# A minibinder against a Bacteroidota PD(D/E)XK endonuclease domain-containing protein

The binder covers a patch of β-strands and neighbouring loops on a PD(D/E)XK endonuclease domain-containing protein from Bacteroidota. This surface offers backbone groups for strand pairing, aromatic and aliphatic side chains for packing, and a polar loop carrying positive charge.

Target sequence: MDALIKAARKSSQESGTGSEFLVLSNLYRLGINAFISFGNTKQIDIIIQARNGMALTVDVKSVRDYSSIPVTNVRAKENHFLVVVVYNRRFADLKSLPDFYIIPSIKIDEIQEIYKAEKRLLKGKLSNFKDQWHFLAC

Starting binder, 77 residues: DKDRGYEEIHAARIVERDGKPHLQLVVFLLDKKNNIVAAATGYIDIKDVYKNKLVKKVLKNLKERIKIAKEKLKAAN

Modelled complex:
Amino acid sequence: MDALIKAARKSSQESGTGSEFLVLSNLYRLGINAFISFGNTKQIDIIIQARNGMALTVDVKSVRDYSSIPVTNVRAKENHFLVVVVYNRRFADLKSLPDFYIIPSIKIDEIQEIYKAEKRLLKGKLSNFKDQWHFLAC
Amino acid sequence: DKDRGYEEIHAARIVERDGKPHLQLVVFLLDKKNNIVAAATGYIDIKDVYKNKLVKKVLKNLKERIKIAKEKLKAAN
Repeated sequence: MDALIKAARKSSQESGTGSEFLVLSNLYRLGINAFISFGNTKQIDIIIQARNGMALTVDVKSVRDYSSIPVTNVRAKENHFLVVVVYNRRFADLKSLPDFYIIPSIKIDEIQEIYKAEKRLLKGKLSNFKDQWHFLAC
Repeated sequence: DKDRGYEEIHAARIVERDGKPHLQLVVFLLDKKNNIVAAATGYIDIKDVYKNKLVKKVLKNLKERIKIAKEKLKAAN
């Protein structure tokens, strides 16, 4: 139980930030006009300036293992998306690609599970949203 | 007030202008449907970051700490 284990645990506190940059990187590769959001706006990590004068707003969630994704406090709004990054216990394996799910936030109520007043997304319910980057390519 | 229903979002990215990296800052004003009803944009050449008073102060402190580290390395060798 040494410094390597503590470094891995400390990096989990930073995994959300890394996942935001990874999503941003994918958007840049796709030619999408994306920005990091900052300041006091909760639930918006990335904003996309679409060609039609609309903004698409993105909330990034990540899981390092096989856990379901908590969505109790997720904003449900048109042109607002949840992007889920799933590492399947391979977070530190840079040769392993995470799974990406692009989910319209208004669809979350249709796929969420409620347990003890918590709202969560199960990975098995996300297949239709896998790699749907075109939802963000306006 | 009349601003109800609008959301102000502060955004940033790195972009190249004339072959040089710039920090682009944008303030978006969105209505409830995420129409961009206003936007203001500004650019800072990344090399000019050092002109900011707070950046200068931080960098001065960091350089002094590195100077101390260099002296310790010389004494150890």

In the binder's first strand, His10 and Ala12 form backbone hydrogen bonds with target Phe38 and Ile36, respectively. Binder Ala11, Arg13, Gln24, Val26 and Phe28 gather around target Phe35, while the binder loop at positions 33–36 meets target Gly53, Met54, Ala55 and Asn79. All structures and changes in binding here are computed, not measured.

## 1. Ala11→Met/Arg13→Lys

With Ala11→Met/Arg13→Lys, predicted binding suffers greatly. In the starting design, both first-strand residues rest against target Phe35, and Arg13 also hydrogen-bonds to target Asn33. The variant cannot be placed reliably on the target, so there are no new contacts to explain the loss. The starting design remains the current lead.

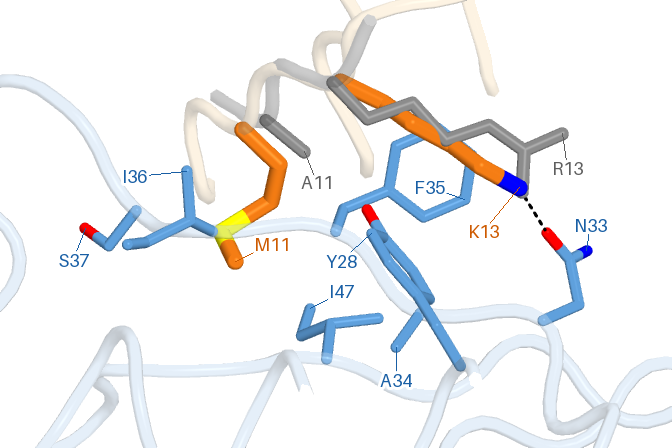
Ala11→Met/Arg13→Lys near target Asn33, Phe35 and Ile47, with old side chains gray, new ones orange and target residues blue. Here and below, any dashes link polar atoms that lie close in one sampled model; a bond that most other predictions lack is treated as absent in the text.

## 2. Ile9→Tyr/Tyr50→His

Per the model, Ile9→Tyr/Tyr50→His probably enhances recognition of the target by a wide margin. On the first strand, Ile9 touches only target Ile47, whereas the larger tyrosine also reaches target Thr41 and Ile44. Binder position 50, in a loop, makes no lasting contact in either form. Broader packing by Tyr9 is the likelier cause, although the substitutions are not tested apart. Both are carried forward.

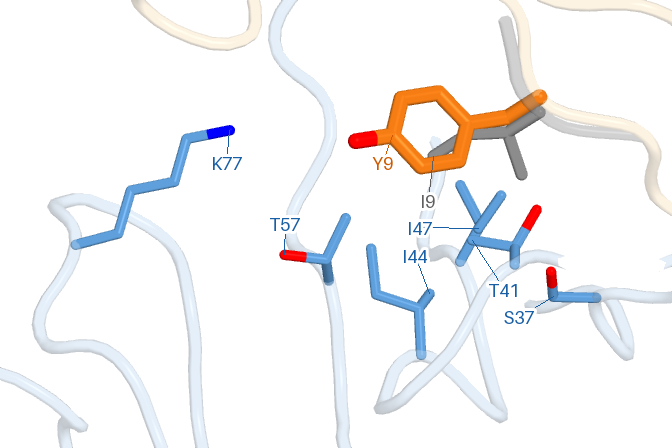
Ile9→Tyr beside target Thr41, Ile44 and Ile47.

## 3. Ala12→Leu/Leu25→His

Relative to the current lead, Ala12→Leu/Leu25→His is likely to be very detrimental to binding. Position 12 keeps its backbone bond to target Ile36, and both positions still touch target Phe38, but binder Gln24 loses contact with target Phe35. A polar histidine on the second strand may suit Phe38 less well than leucine does, or the branched Leu12 may fit awkwardly. Neither is kept.

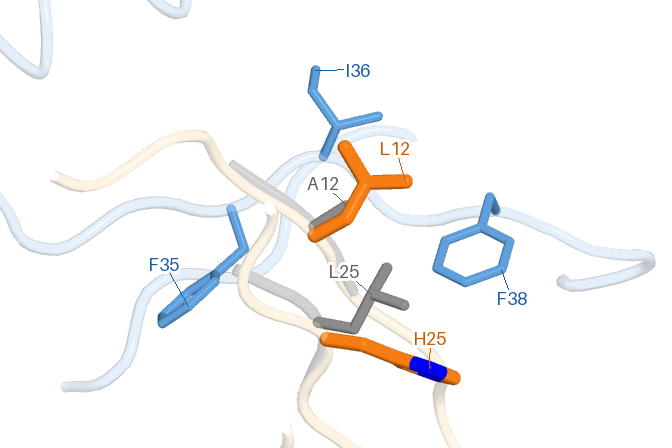
Ala12→Leu/Leu25→His with target Phe35, Ile36 and Phe38.

## 4. Ala11→Gly/Arg13→Phe

In the Ala11→Gly/Arg13→Phe variant, predicted recognition of the target is poorer. Without its methyl group, position 11 only grazes target Phe35 and its neighbours. Phe13 lies against target Tyr28 and Phe35 but gives up the hydrogen bond to target Asn33. Either loss could matter, as could glycine's low preference for strands. The current lead stands.

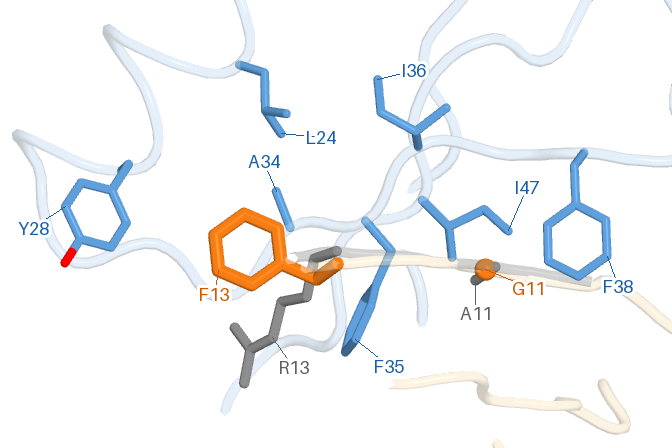
Ala11→Gly/Arg13→Phe near target Tyr28, Phe35 and Ile47.

## 5. Arg13→Leu/Lys33→Ala

With Arg13→Leu/Lys33→Ala, binding is expected to suffer badly. Leu13 stays on target Phe35 and exchanges the bond to target Asn33 for contact with target Tyr28. In the binder loop, Ala33 retains the backbone hydrogen bond to target Asn79. The visible change is thus at position 13, though removing the lysine side chain may also contribute. The pair is dropped.

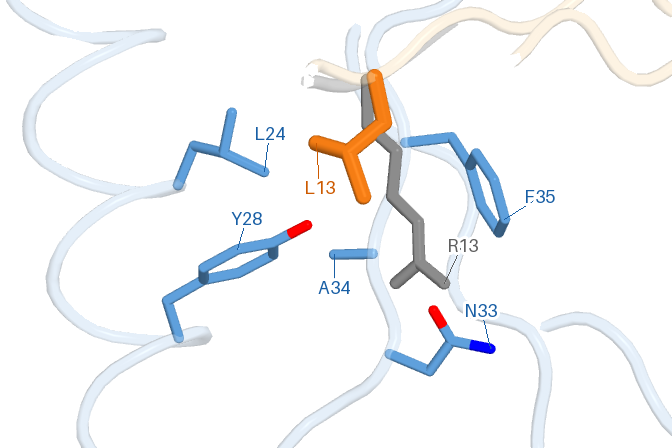
Arg13→Leu among target Tyr28, Asn33 and Phe35.

## 6. Tyr9→Val/Ala11→Phe

According to the model, Tyr9→Val/Ala11→Phe probably impairs recognition severely. The short valine keeps target Thr41 but no longer reaches target Ile44 or Ile47. Phe11 spreads over target Phe35, Ile36, Ser37 and Ile47, while binder Gln24 and Phe28 both come away from Phe35. The new ring may be gaining its contacts by displacing the second strand. The current lead is unchanged.

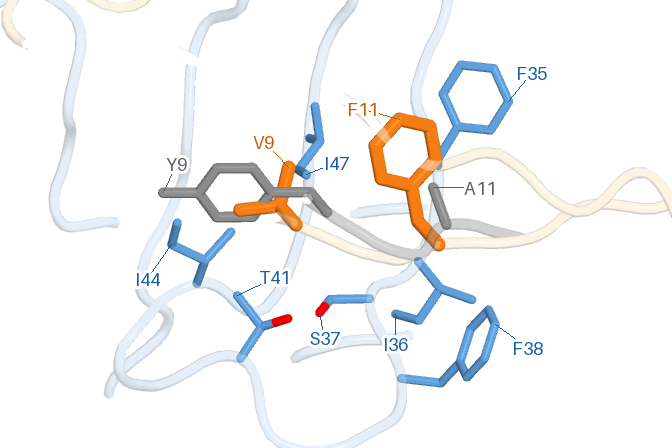
Tyr9→Val/Ala11→Phe with target Phe35, Thr41, Ile44 and Ile47.

## 7. Arg13→Ala/Lys33→Thr

Compared with the current lead, Arg13→Ala/Lys33→Thr is likely neutral for binding. Ala13 still touches target Phe35 without bonding to target Asn33, and Thr33 preserves the backbone bond to target Asn79. This suggests that the Asn33 bond is dispensable, and that its loss alone does not explain variants 4 and 5. The substitutions are not adopted.

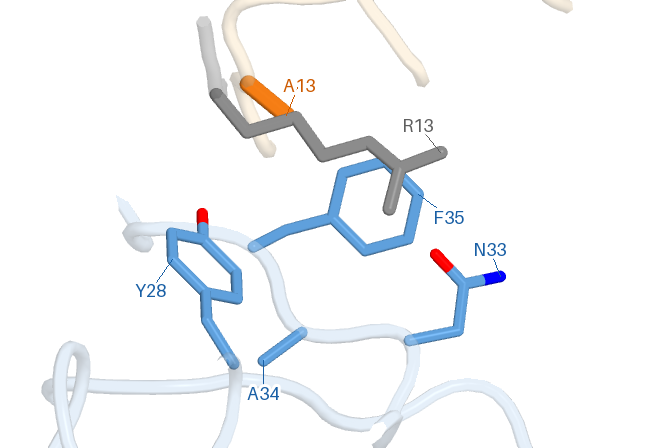
Arg13→Ala beside target Asn33 and Phe35.

## 8. Ala12→Ile/Phe28→Pro

In the Ala12→Ile/Phe28→Pro variant, modelled recognition is far poorer. In the current lead, Ala12 pairs with target Ile36, and second-strand Phe28 covers target Phe35, Ile47 and Gln49. No dependable arrangement emerges for the variant, so any explanation rests on chemistry: proline removes both an aromatic ring and a backbone hydrogen-bond donor, and may distort the binder's sheet. The pair is discarded.

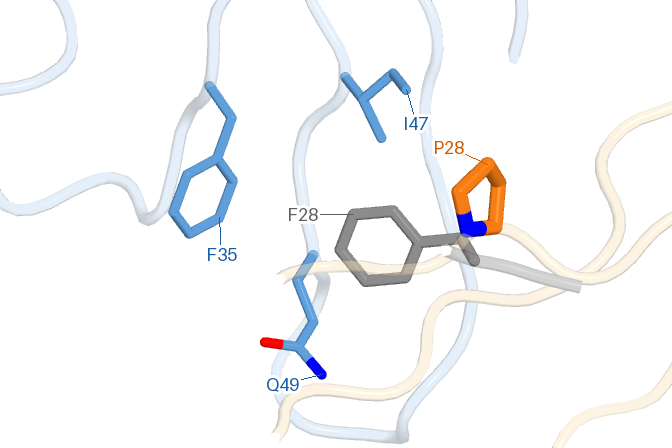
Phe28→Pro facing target Phe35, Ile47 and Gln49.

## 9. Glu7→Gln/Arg13→Glu

As for Glu7→Gln/Arg13→Glu, computed binding weakens. First-strand Glu7 only brushes target Lys77 in the current lead, and Gln7 finds no stable partner. Glu13 loses the bond to target Asn33 and lies against target Tyr28 and Phe35, where aromatic rings may be poor neighbours for a carboxylate. Neither substitution goes forward.

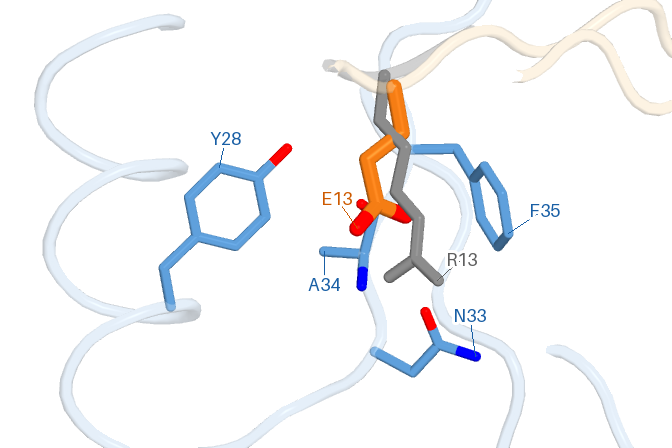
Arg13→Glu near target Tyr28, Asn33 and Phe35.

## 10. Ala11→Phe/Val26→Ala

Per the model, Ala11→Phe/Val26→Ala probably causes a large loss of recognition. Phe11 extends beyond target Phe35 to target Ile36, Ser37, Ile44, Ile46 and Ile47, while second-strand Ala26 still meets Phe35. Target Ile47 loses binder Tyr9 and gains binder Leu30. Trimming position 26 apparently does not let a ring at 11 fit without rearranging the interface. The current lead stays.

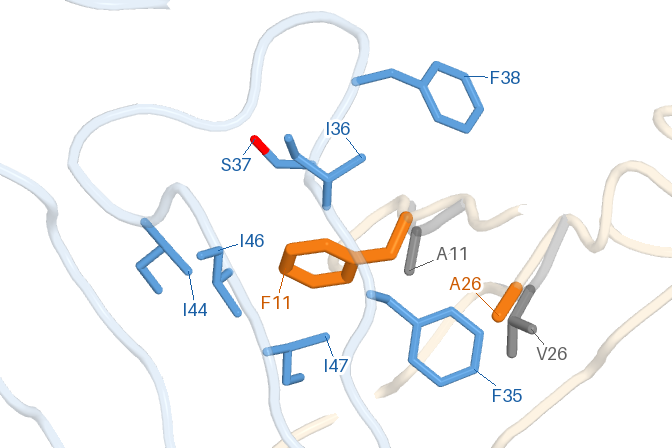
Ala11→Phe/Val26→Ala with target Phe35, Ile44, Ile46 and Ile47.

## 11. Ala11→Arg/Arg13→Lys

Ala11→Arg/Arg13→Lys is likely, relative to the current lead, to be highly detrimental to binding. Lys13 reproduces arginine's contacts with target Asn33 and Phe35. Arg11, however, puts a long, charged side chain against target Phe35, Ile36, Ser37 and Ile47. Crowding and charge burial in this mostly nonpolar patch are plausible costs. The variant is set aside.

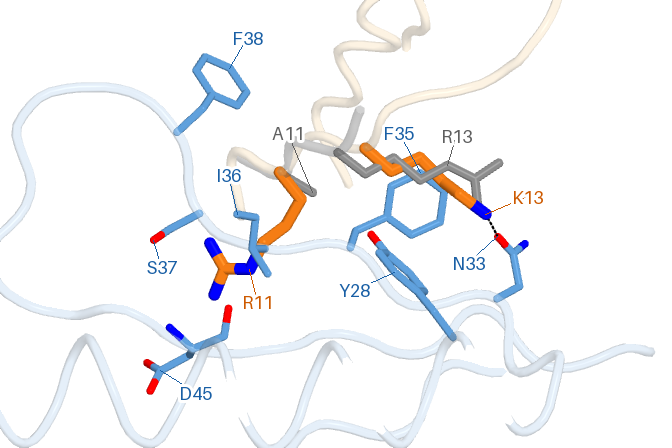
Ala11→Arg/Arg13→Lys beside target Asn33, Phe35, Ile36 and Ser37.

## 12. Ala11→Met/Arg13→Tyr

In the Ala11→Met/Arg13→Tyr variant, recognition is predicted to be much poorer. Met11 adds contacts with target Ile36, Ser37, Ile46 and Ile47, and Tyr13 trades target Asn33 for target Tyr28. Both still touch target Phe35. Even a flexible, uncharged chain may be too large at 11, although the tyrosine could share responsibility. Neither is retained.

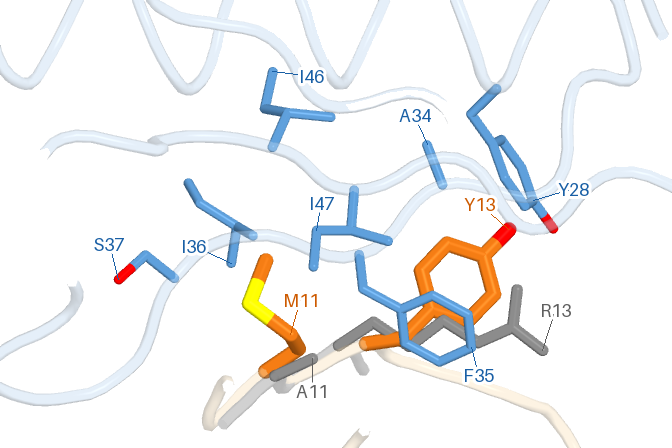
Ala11→Met/Arg13→Tyr among target Tyr28, Phe35, Ile46 and Ile47.

## 13. His10→Asn/Ala12→Tyr

With His10→Asn/Ala12→Tyr, predicted binding improves. Both positions keep their backbone pairing and their contact with target Phe38. Tyr12 now also nestles against target Ile36, while binder Phe28 loses target Gln49. The flat ring may reinforce the paired strands in a way that Leu12 in variant 3 does not, but its effect cannot be separated from that of Asn10. Both substitutions join the current lead.

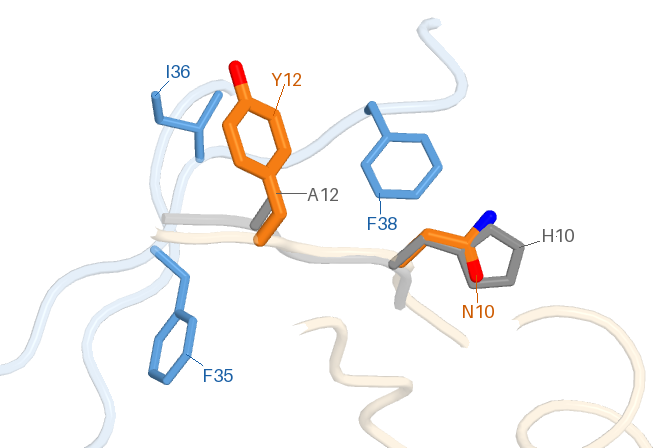
His10→Asn/Ala12→Tyr alongside target Phe35, Ile36 and Phe38.

## 14. Glu7→Val/Asn10→Lys

The model indicates that Glu7→Val/Asn10→Lys probably leaves recognition intact. Val7 gives up a salt bridge to target Arg75, while Lys10 maintains backbone pairing and packing with target Phe38. Binder Phe28 regains target Gln49, and binder Asn34 loses hydrogen bonds to target Thr57 and Asn79. Position 10 may tolerate different side chains because its pairing uses the main chain. The current lead is kept.

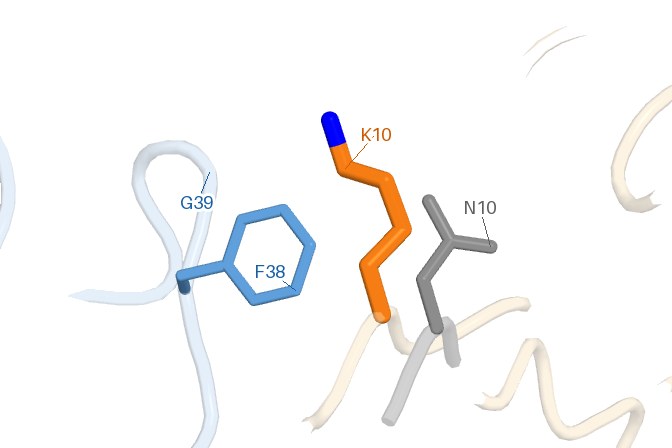
Asn10→Lys next to target Phe38 and Gly39.

## 15. Glu7→Met/Arg13→Tyr

Against the current lead, Glu7→Met/Arg13→Tyr is expected to be strongly detrimental to binding. Met7 replaces the salt bridge to target Arg75 with contact to target Lys42. Tyr13 leans on target Leu24, Tyr28 and Phe35 and makes no bond to target Asn33. Since variant 14 tolerates losing Glu7, the bulky tyrosine is the stronger suspect. The pair is not kept.

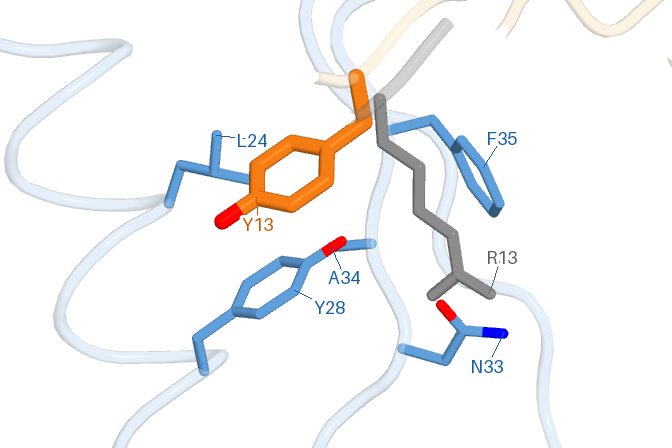
Arg13→Tyr with target Leu24, Tyr28, Asn33 and Phe35.

## 16. Arg13→Lys/Ala39→Leu

In the Arg13→Lys/Ala39→Leu variant, computed recognition is better. Lys13 conserves the positive charge, the bond to target Asn33 and the packing against target Phe35. On the third strand, Ala39 has no persistent contact and Leu39 only skims target Gln49, so the contacts do not readily explain the gain. The result does suggest that position 11 drives the losses in variants 1 and 11, which also contain Lys13. Both substitutions are carried forward.

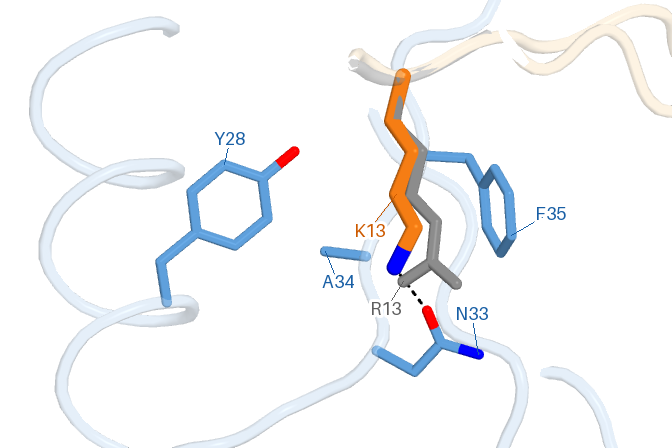
Arg13→Lys near target Asn33 and Phe35.

## 17. Ala11→Leu/Lys33→Ala

In the case of Ala11→Leu/Lys33→Ala, modelled binding suffers. Leu11 adds target Ser37 and Ile47 to its Phe35 contact, while Ala33 loses the backbone bond to target Asn79. Binder Glu7 loses its salt bridges and binder Gln24 leaves target Phe35, although binder Phe28 gains target Gln49 and binder Asn34 adds a bond to the backbone of target Ala55. Such scattered changes suggest that the binder shifts, perhaps to accommodate the leucine. The current lead stands.

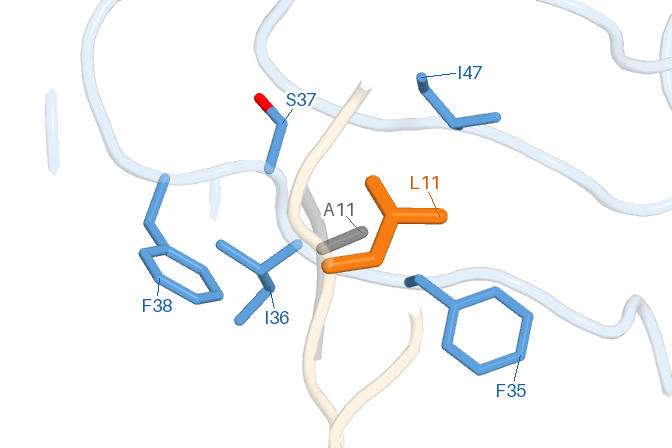
Ala11→Leu against target Phe35, Ser37 and Ile47.

## 18. Glu7→Gly/Leu59→Met

Per the model, Glu7→Gly/Leu59→Met probably leaves recognition about the same. Glycine removes the salt bridges to target Arg75 and Lys77, while Met59, in the binder's helix, touches target Phe38 as leucine does. As in variant 14, the charge pairing seems to add little, possibly because water competes for it. The substitutions are not adopted.

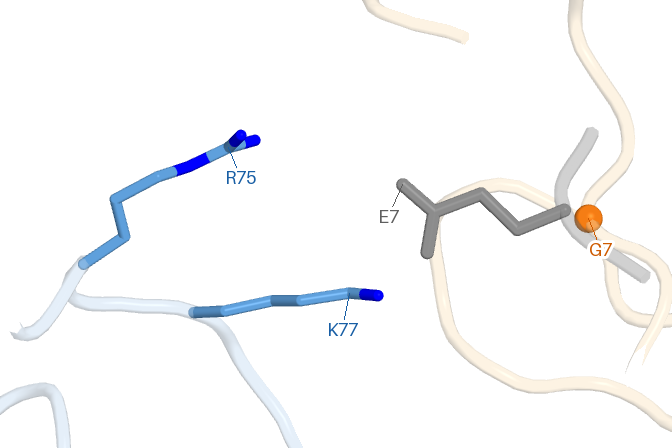
Glu7→Gly opposite target Arg75 and Lys77.

## The best design and what the target wants

Variant 16 is the best overall and is predicted to bind far better than the starting design, with a confidently modelled interface. It carries Ile9→Tyr/His10→Asn/Ala12→Tyr/Arg13→Lys/Ala39→Leu/Tyr50→His.

Final sequence: DKDRGYEEYNAYKIVERDGKPHLQLVVFLLDKKNNIVALATGYIDIKDVHKNKLVKKVLKNLKERIKIAKEKLKAAN

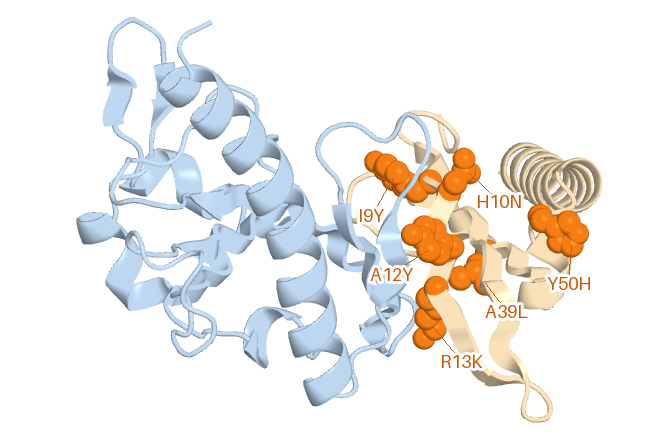
The whole final complex, with the target pale blue, the binder pale orange and side chains that differ from the start as orange spheres.

The predictions favor a binder strand that pairs through positions 10 and 12 with the backbone of target Phe38 and Ile36. Because substitutions come in pairs, individual side-chain preferences are inferences. Tyrosine appears to suit position 9, spanning target Thr41, Ile44 and Ile47, and position 12, covering target Ile36 and Phe38. Position 10 accepts asparagine or lysine. At 13, lysine or arginine reaches target Asn33 while resting on target Phe35, and alanine seems tolerated.

Around that strand, the favored designs keep binder Gln24, Val26 and Phe28 on target Phe35, and nonpolar residues at 25 and 59 on target Phe38. They also retain the backbone bonds from binder Asn34 and Ile36 to target Ala55 and Gly53, though neither binder position is varied. The salt bridges from binder Glu7 appear optional.

Above all, the predictions favor keeping alanine at binder position 11: every variant with glycine or a larger residue there fares worse, even when it touches more of the target. They also argue against phenylalanine, tyrosine, leucine or glutamate at 13, each of which reaches target Tyr28, and, on thinner evidence, against leucine or isoleucine at 12, histidine at 25 and proline at 28.